Researcher: The target is a DUF447 family protein from Gammaproteobacteria, possibly one domain of it. Its site poses a mixed problem: greasy patches on helices and a strand, exposed backbone, and arginines and lysines scattered around them. A binder has to cover the grease without stranding a charge or a polar group there. My first template is a 65-residue minibinder.
Target sequence: MIHETLITTVNAQGVAHIAPMGVRIEDGHYVIQPVKPNLTLNNMLETQAAVINYCDDVRIFVGTLTGRRDWPLLPAQQVNGYFLADTLTHTELKLVHIKDDVMRPQVFCKAVHSVIHKPFLGFNRAQFSVLEAAILISRIDSLPWKQVKTELDYLRTGLDKTAGDRERQAWTWLMQAVERYRVYKSR
Starting binder: MSFYDEAWEALTEEEKELFEKYVDEIKKNYPGLLEDISQFSGLPTKDALGFFFLLALEQLYEENQ
What do your answers rest on?

Modeller: On computation alone. The structures are modelled, and every statement about binding comes from computed interface scores, not from experiments. Whether any of these designs really binds is unknown. The starting binder can't be placed on the target with confidence, so its contacts can't be read yet.

Researcher: Take binder residue Gln39, near the end of the third helix. Would it be possible for you to tell me how binding shifts, if at all, with the Q39W mutant?

Modeller: It is predicted to shift downward, so the template stays as it is. Neither Gln39 nor Trp39 has a trustworthy position, so no contact explains the drop. The swap turns a flexible, polar amide into a large, mostly nonpolar double ring, and I infer that losing the amide matters.

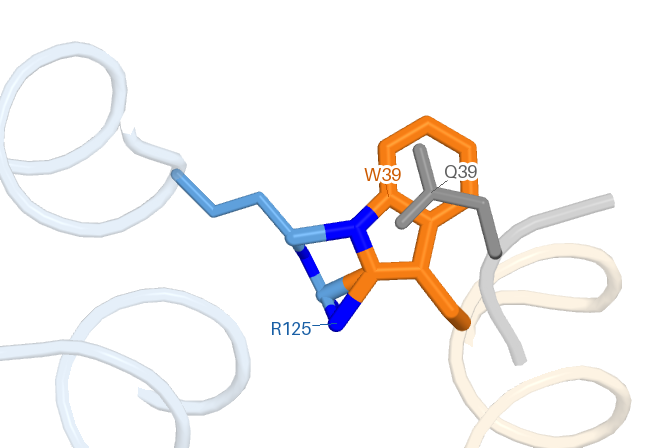
Q39W near the target's Arg125, with the old side chain gray, the new one orange, the target blue, and the old binder laid onto the new pose. In every panel, a dashed line is a polar contact in that particular model; the discussion ignores those that don't recur across predictions.

Researcher: Tyrosine is smaller than tryptophan and carries a hydroxyl. So if I introduce Q39Y, does binding go down?

Modeller: Yes, it is expected to drop, and the template is kept. The placement is again too uncertain to show what either side chain touches. A hydroxyl on a rigid ring is evidently no stand-in for glutamine's amide in the predictions, which fits the tryptophan result.

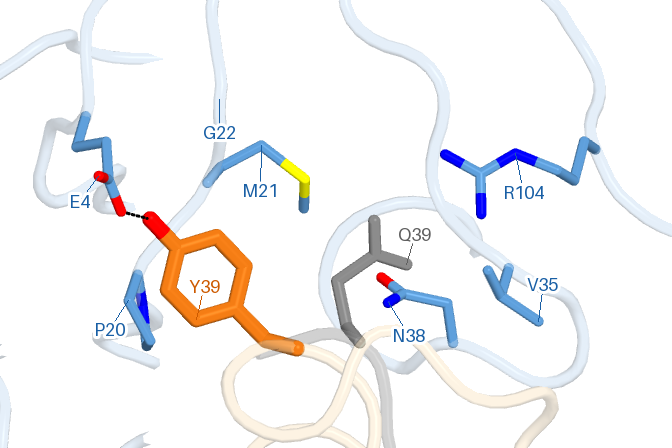
Q39Y, with the target's Pro20, Met21, Val35, Asn38 and Arg104 among the residues drawn.

Researcher: Now a broader mutant: isoleucine at 39, Tyr43 in the loop after helix 3, and two reshaped nonpolar residues in helix 4. Verdict on Q39I + L43Y + F53L + L57I?

Modeller: Detrimental, by prediction, and the template stands. No contacts can be read before or after, and four edits arrive together, so none can be blamed alone. Isoleucine does remove the amide at 39, as the two aromatic edits did, so a share of the loss may lie there.

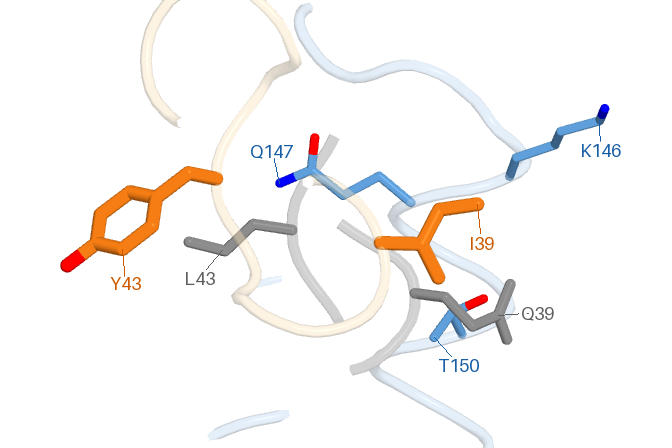
Q39I and L43Y, with the target's Lys146, Gln147 and Thr150 and the old binder laid onto the new pose.

Researcher: I need a binder at least as good as the template. Does the L33F + F40Q + F51L + L55A mutant clear that bar? It enlarges Leu33 early in helix 3, makes position 40 polar, and trims two helix 4 side chains.

Modeller: No, it is predicted to fall short, so nothing carries forward. With no dependable placement, the contacts can't say why. The set removes nonpolar surface at three positions, and I infer that a site this greasy would miss it, though the edits can't be separated.

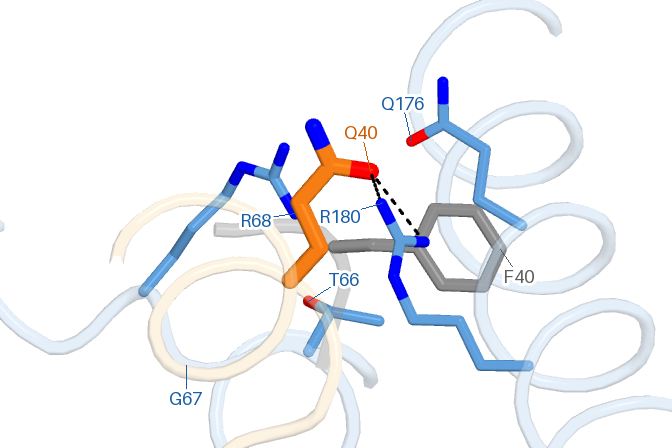
F40Q, with the target's Thr66, Gly67, Arg68, Gln176 and Arg180 and the old binder laid onto the new pose.

Researcher: Before I put L33D + L43H on the order sheet, tell me: does it hurt binding to the target? It swaps two leucines for an acid and a histidine.

Modeller: Yes, binding is predicted to suffer, and the template remains. Neither position can be seen reliably against the target. Aspartate brings a negative charge where leucine brought none, and that is costly if the position is buried against nonpolar surface. That is an inference, and L43H may contribute too.

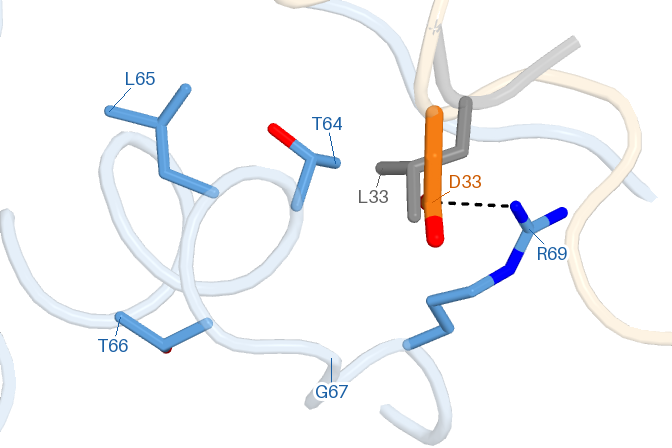
L33D, with the target's Thr64, Leu65, Thr66, Gly67 and Arg69.

Researcher: Then keep position 33 nonpolar and change nothing else. Is binding gained or reduced with L33F?

Modeller: Reduced, according to the model, so Leu33 stays in the template. This edit is alone, so the loss belongs to it, although no reliable contacts show how it arises. Phenylalanine is as greasy as leucine but bulkier, so size is the likelier problem.

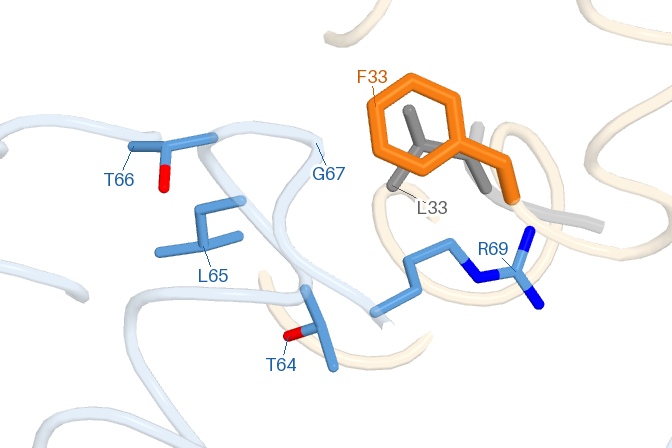
L33F, with the target's Thr64, Leu65, Thr66, Gly67 and Arg69.

Researcher: Would it be possible for you to tell me how binding shifts, if at all, with the Y30F + L55F mutant? Tyr30 is in the loop before helix 3 and loses its hydroxyl; Leu55, in helix 4, becomes aromatic.

Modeller: It isn't predicted to shift noticeably, and the template is retained. The contacts are still unreadable, so they can't tell us whether both edits are harmless or whether one offsets the other. All that can be said is that the pair together is tolerated.

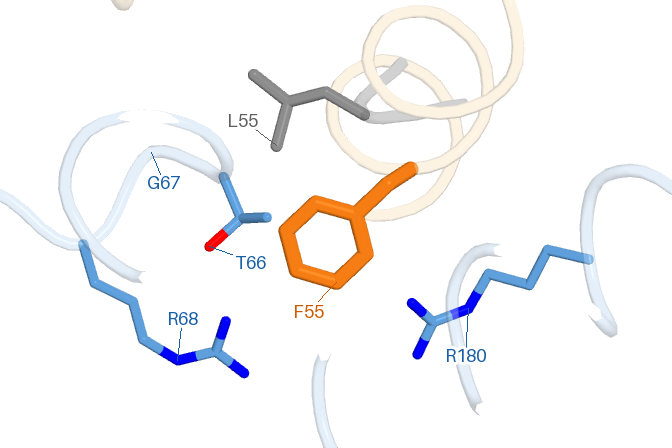
L55F, with the target's Thr66, Gly67, Arg68 and Arg180.

Researcher: Next, Trp8 in helix 1 becomes tyrosine, and Asp36 in the middle of helix 3 becomes its neutral amide. So if I introduce W8Y + D36N, does binding go down?

Modeller: No, it is predicted to go up, and this mutant becomes the new template. The binder now has a confident placement. Asn36 hydrogen-bonds to the target's His17 and to the backbone of its Ile18 and Thr64, and it rests against Ala19, Pro20 and Thr64. Tyr8 has no lasting contact with the target. I infer that a neutral amide suits exposed backbone better than a charged acid, but the two edits aren't tested apart.

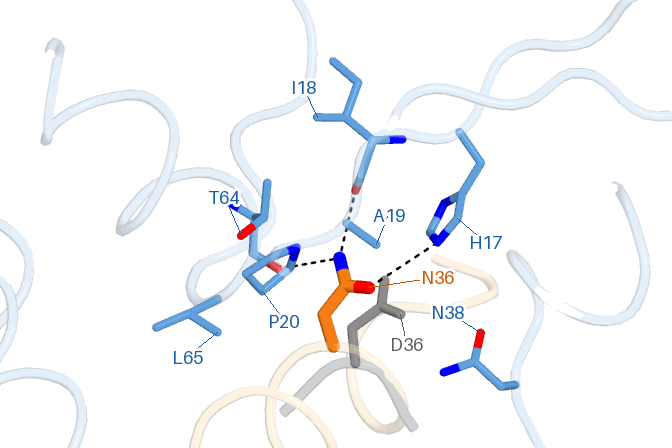
D36N, with the target's His17, Ile18, Ala19, Pro20, Asn38, Thr64 and Leu65.

Researcher: With contacts now visible, consider two acids: Glu6 in helix 1 and Asp47 in helix 4. Verdict on E6I + D47N?

Modeller: Detrimental, by prediction; the template holds. In the template, Glu6 forms a salt bridge with the target's Lys185 and a hydrogen bond to its Tyr181, while Asp47 only grazes the target's Asp141. In the mutant the confident placement is gone. Isoleucine can't pair with a lysine's charge, so E6I is the likelier cause, though the edits come together.

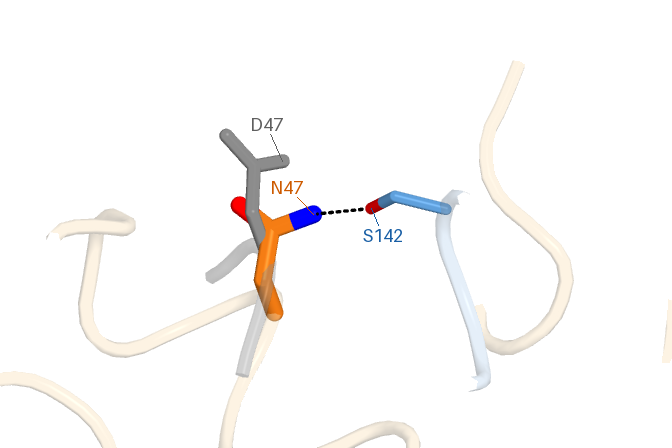
D47N, with the target's Ser142.

Researcher: I need a binder at least as good as the template. Does the A7I + L43V + E58K + Y61H mutant clear that bar?

Modeller: No, it is predicted to fall short, so the template is unchanged. There, Ala7 touches the target's Tyr181, Leu43 its Arg139, Glu58 its Gln176 and Tyr61 its Arg180. None of these contacts can be confirmed in the mutant. E58K may be part of the trouble, since it puts a positive charge in a neighbourhood that includes Arg180, but four edits share the loss.

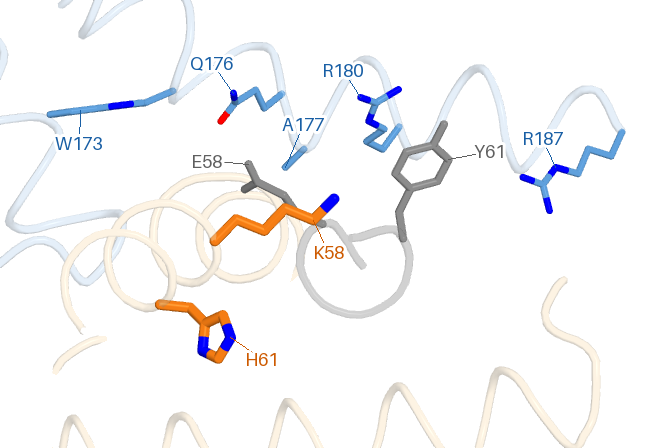
E58K and Y61H, with the target's Trp173, Gln176, Ala177, Arg180 and Arg187 and the mutant laid onto the earlier design's pose.

Researcher: Before I put Q39M + F40Y on the order sheet, tell me: does it hurt binding to the target?

Modeller: Yes, binding is predicted to suffer badly, and the template stays. Gln39 is now seen to hydrogen-bond to the target's Asn38 and to the backbone of its Gln33 and Val35, while lying against Met21 and Pro34. Phe40 sits on the target's Pro20, Leu65, Ala134 and Ile135. The mutant has no reliable placement. Methionine is flexible like glutamine but can't replace the amide's hydrogen bonds, which fits every earlier loss at 39. F40Y may add to the damage.

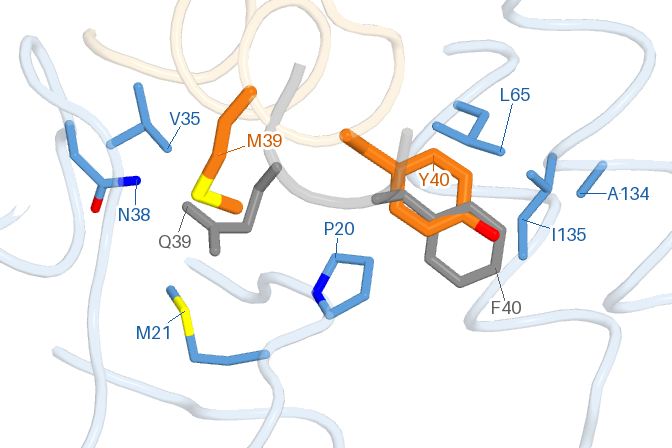
Q39M and F40Y, with the target's Pro20, Met21, Val35, Asn38, Leu65, Ala134 and Ile135.

Researcher: Is binding gained or reduced with F3I + Y30Q + F40M + S41G? That touches the start of helix 1, the loop before helix 3, and the end of helix 3.

Modeller: Gained, and by a wide predicted margin, so all four edits enter the template. Ile3 keeps Phe3's contacts with the target's Ile140, Trp145 and Tyr181. Gln30 still lies against Gly67 and Arg69 and adds a hydrogen bond to the backbone of Gly67. Met40 keeps Phe40's greasy contacts and also reaches Ser138. Gly41 loses its side chain's touch on Ser138, but its backbone now hydrogen-bonds to Ser138 as well as Arg139. Elsewhere, the binder's Pro44 gains Met103 and its Phe51 loses Ser138. The new hydrogen bond from Gln30 plausibly helps, but no single edit can claim the gain.

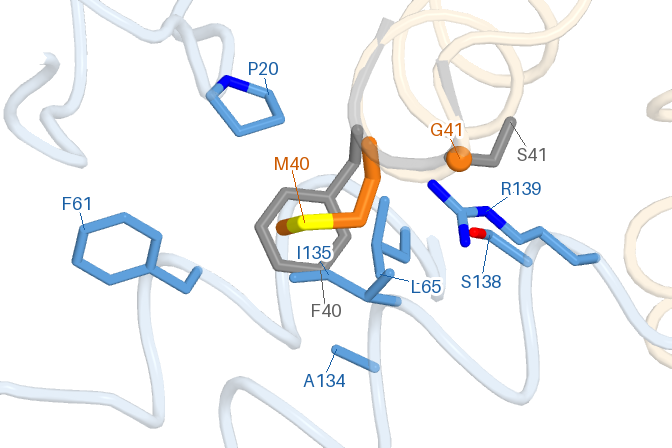
F40M and S41G, with the target's Pro20, Phe61, Leu65, Ala134, Ile135, Ser138 and Arg139.

Researcher: Would it be possible for you to tell me how binding shifts, if at all, with the N36H + M40N + G41S + Y61W mutant?

Modeller: It is predicted to shift sharply downward, and the template stays. At stake are Asn36's hydrogen bonds to the backbone of the target's Ile18 and Thr64, Met40's nonpolar contacts, Gly41's backbone bonds, and Tyr61's contacts with Arg180, Val183 and Tyr184. None survives with confidence. M40N puts a polar amide against greasy surface, a plausible cost, but the four edits can't be ranked.

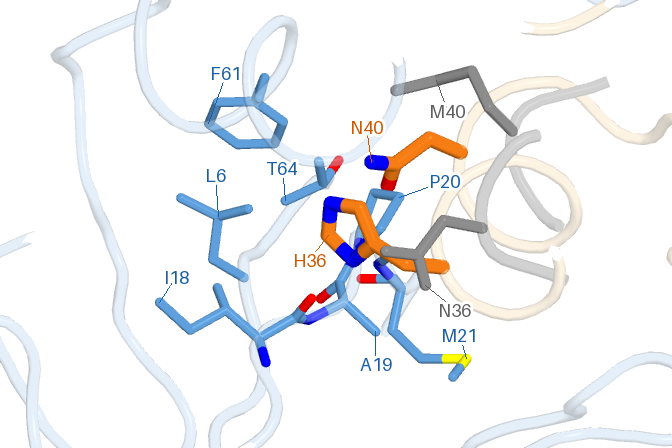
N36H and M40N, with the target's Ile18, Ala19, Pro20, Met21 and Thr64 among the residues drawn and the mutant laid onto the earlier design's pose.

Researcher: Back to position 33, with one edit. So if I introduce L33Y, does binding go down?

Modeller: Yes, a large drop is predicted, and Leu33 is kept. Leu33 lies against the target's Leu65, Thr66 and Gly67. Tyr33 keeps those, adds Thr64, and gains a hydrogen bond to the backbone of Leu65. Yet the whole binder shifts, and Ile3 loses Ile140, Trp145 and Tyr181. I infer that the larger ring doesn't fit without moving the binder, in line with the L33F loss. Local gains don't make up for contacts lost elsewhere.

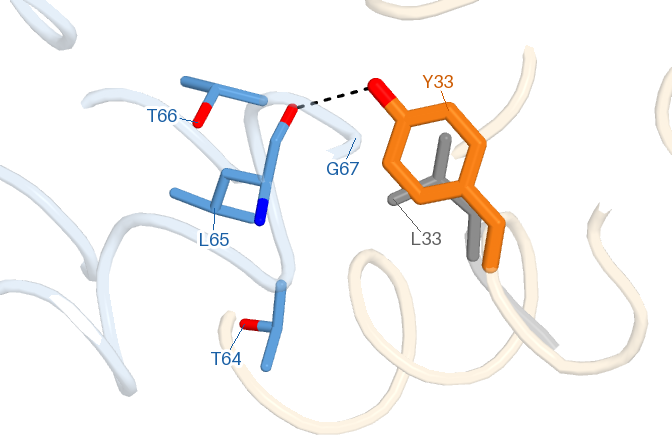
L33Y, with the target's Thr64, Leu65, Thr66 and Gly67.

Researcher: Verdict on Q30T + N36D + G42F + E58T?

Modeller: Strongly detrimental, by prediction, so the template is untouched. It has Gln30 bonded to Gly67's backbone, Asn36 bonded to the backbone of Ile18 and Thr64, Gly42 just brushing the target's Arg104, and Glu58 against Gln176 and Arg180. The mutant's placement isn't dependable. N36D restores the acid that was there at the start, and its charge may again suit that backbone poorly. The other three edits could matter as much.

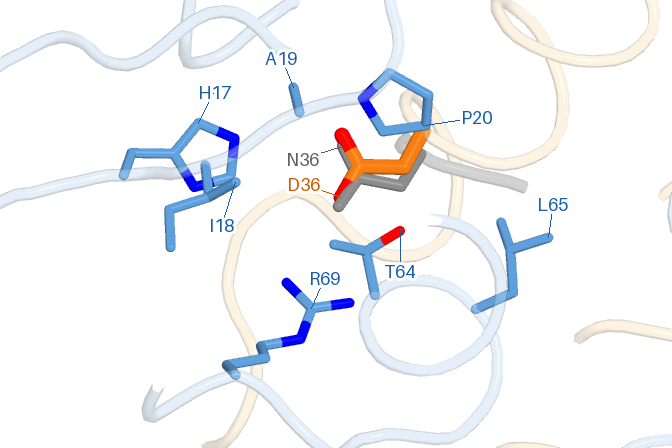
N36D, with the target's His17, Ile18, Ala19, Pro20, Thr64, Leu65 and Arg69.

Researcher: I need a binder at least as good as the template. Does the F53Y mutant clear that bar? It adds one hydroxyl in helix 4.

Modeller: Yes, and it is predicted to surpass it, so Tyr53 joins the template. The edit stands alone, so the gain is its own, but the contacts don't explain it: neither Phe53 nor Tyr53 holds any lasting contact with the target. An effect within the binder itself is possible, but nothing here shows one.

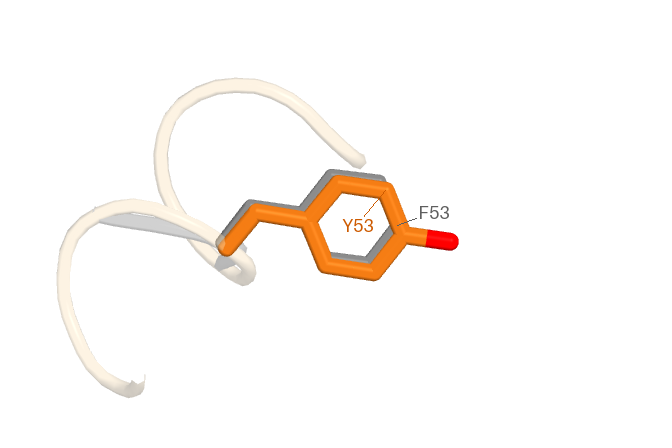
F53Y, with no target residue close enough to be drawn.

Researcher: Before I put S38A on the order sheet, tell me: does it hurt binding to the target? Ser38 is in helix 3, beside Gln39.

Modeller: No, it's essentially neutral in the predictions, and the template keeps its serine. Ser38 makes only a marginal contact with the target's Val35, and Ala38 loses it. Gly41 picks up a backbone hydrogen bond to Ser138. A side chain that does so little at the interface plausibly has little to lose.

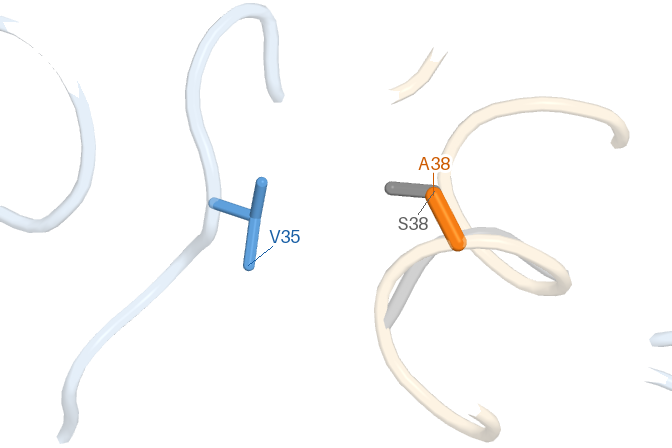
S38A, with the target's Val35.

Researcher: So which design ends up best?

Modeller: The template as F53Y leaves it. It differs from the starting binder by F3I + W8Y + Y30Q + D36N + F40M + S41G + F53Y. It is predicted to be far better than the start, with a confidently modelled interface.
Final binder: MSIYDEAYEALTEEEKELFEKYVDEIKKNQPGLLENISQMGGLPTKDALGFFYLLALEQLYEENQ

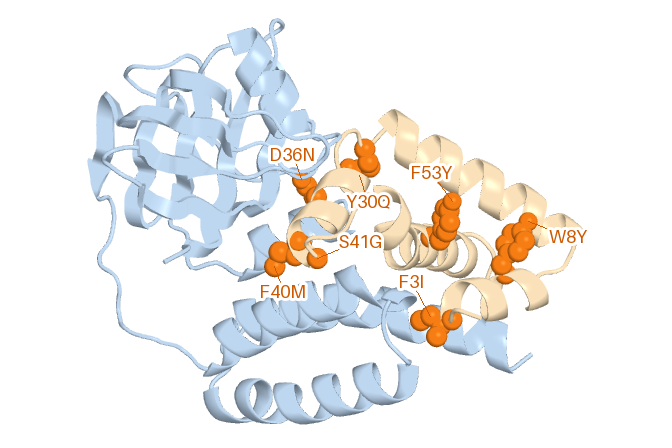
The whole final complex, with the target pale blue, the binder pale orange, and the side chains that differ from the start as orange spheres.

Researcher: What does this target want from a binder?

Modeller: The predictions favor a third helix that mixes amides with grease. Position 39 wants glutamine: Trp and Tyr each lose alone, and Ile and Met lose in company. Position 36 favors asparagine, facing the backbone of the target's Ile18 and Thr64; Asp and His fare worse, though always alongside other edits. Position 33 wants leucine, since Phe and Tyr each lose alone. Position 40 favors a large nonpolar side chain against Pro20, Leu65, Ala134 and Ile135. Phe and Met both serve there, while mutants carrying Gln, Asn or Tyr lose.

Around that core, Ile3, Phe51 and Leu54 cover nonpolar surface that includes the target's Ile137, Ile140 and Ala177, and Tyr61 lies along Arg180, Val183 and Tyr184. Acids suit the basic rim: Glu6 pairs with Lys185, Glu15 with Arg187, and Glu62 with Arg180. Of these, only Glu6 is tested, and only together with D47N.

What to avoid is a bulkier ring at 33, the loss of the amide at 39 and, more tentatively, polar side chains at 40 or a positive charge at 58. And F53Y is a reminder that a predicted gain can come from a position that doesn't touch the target at all.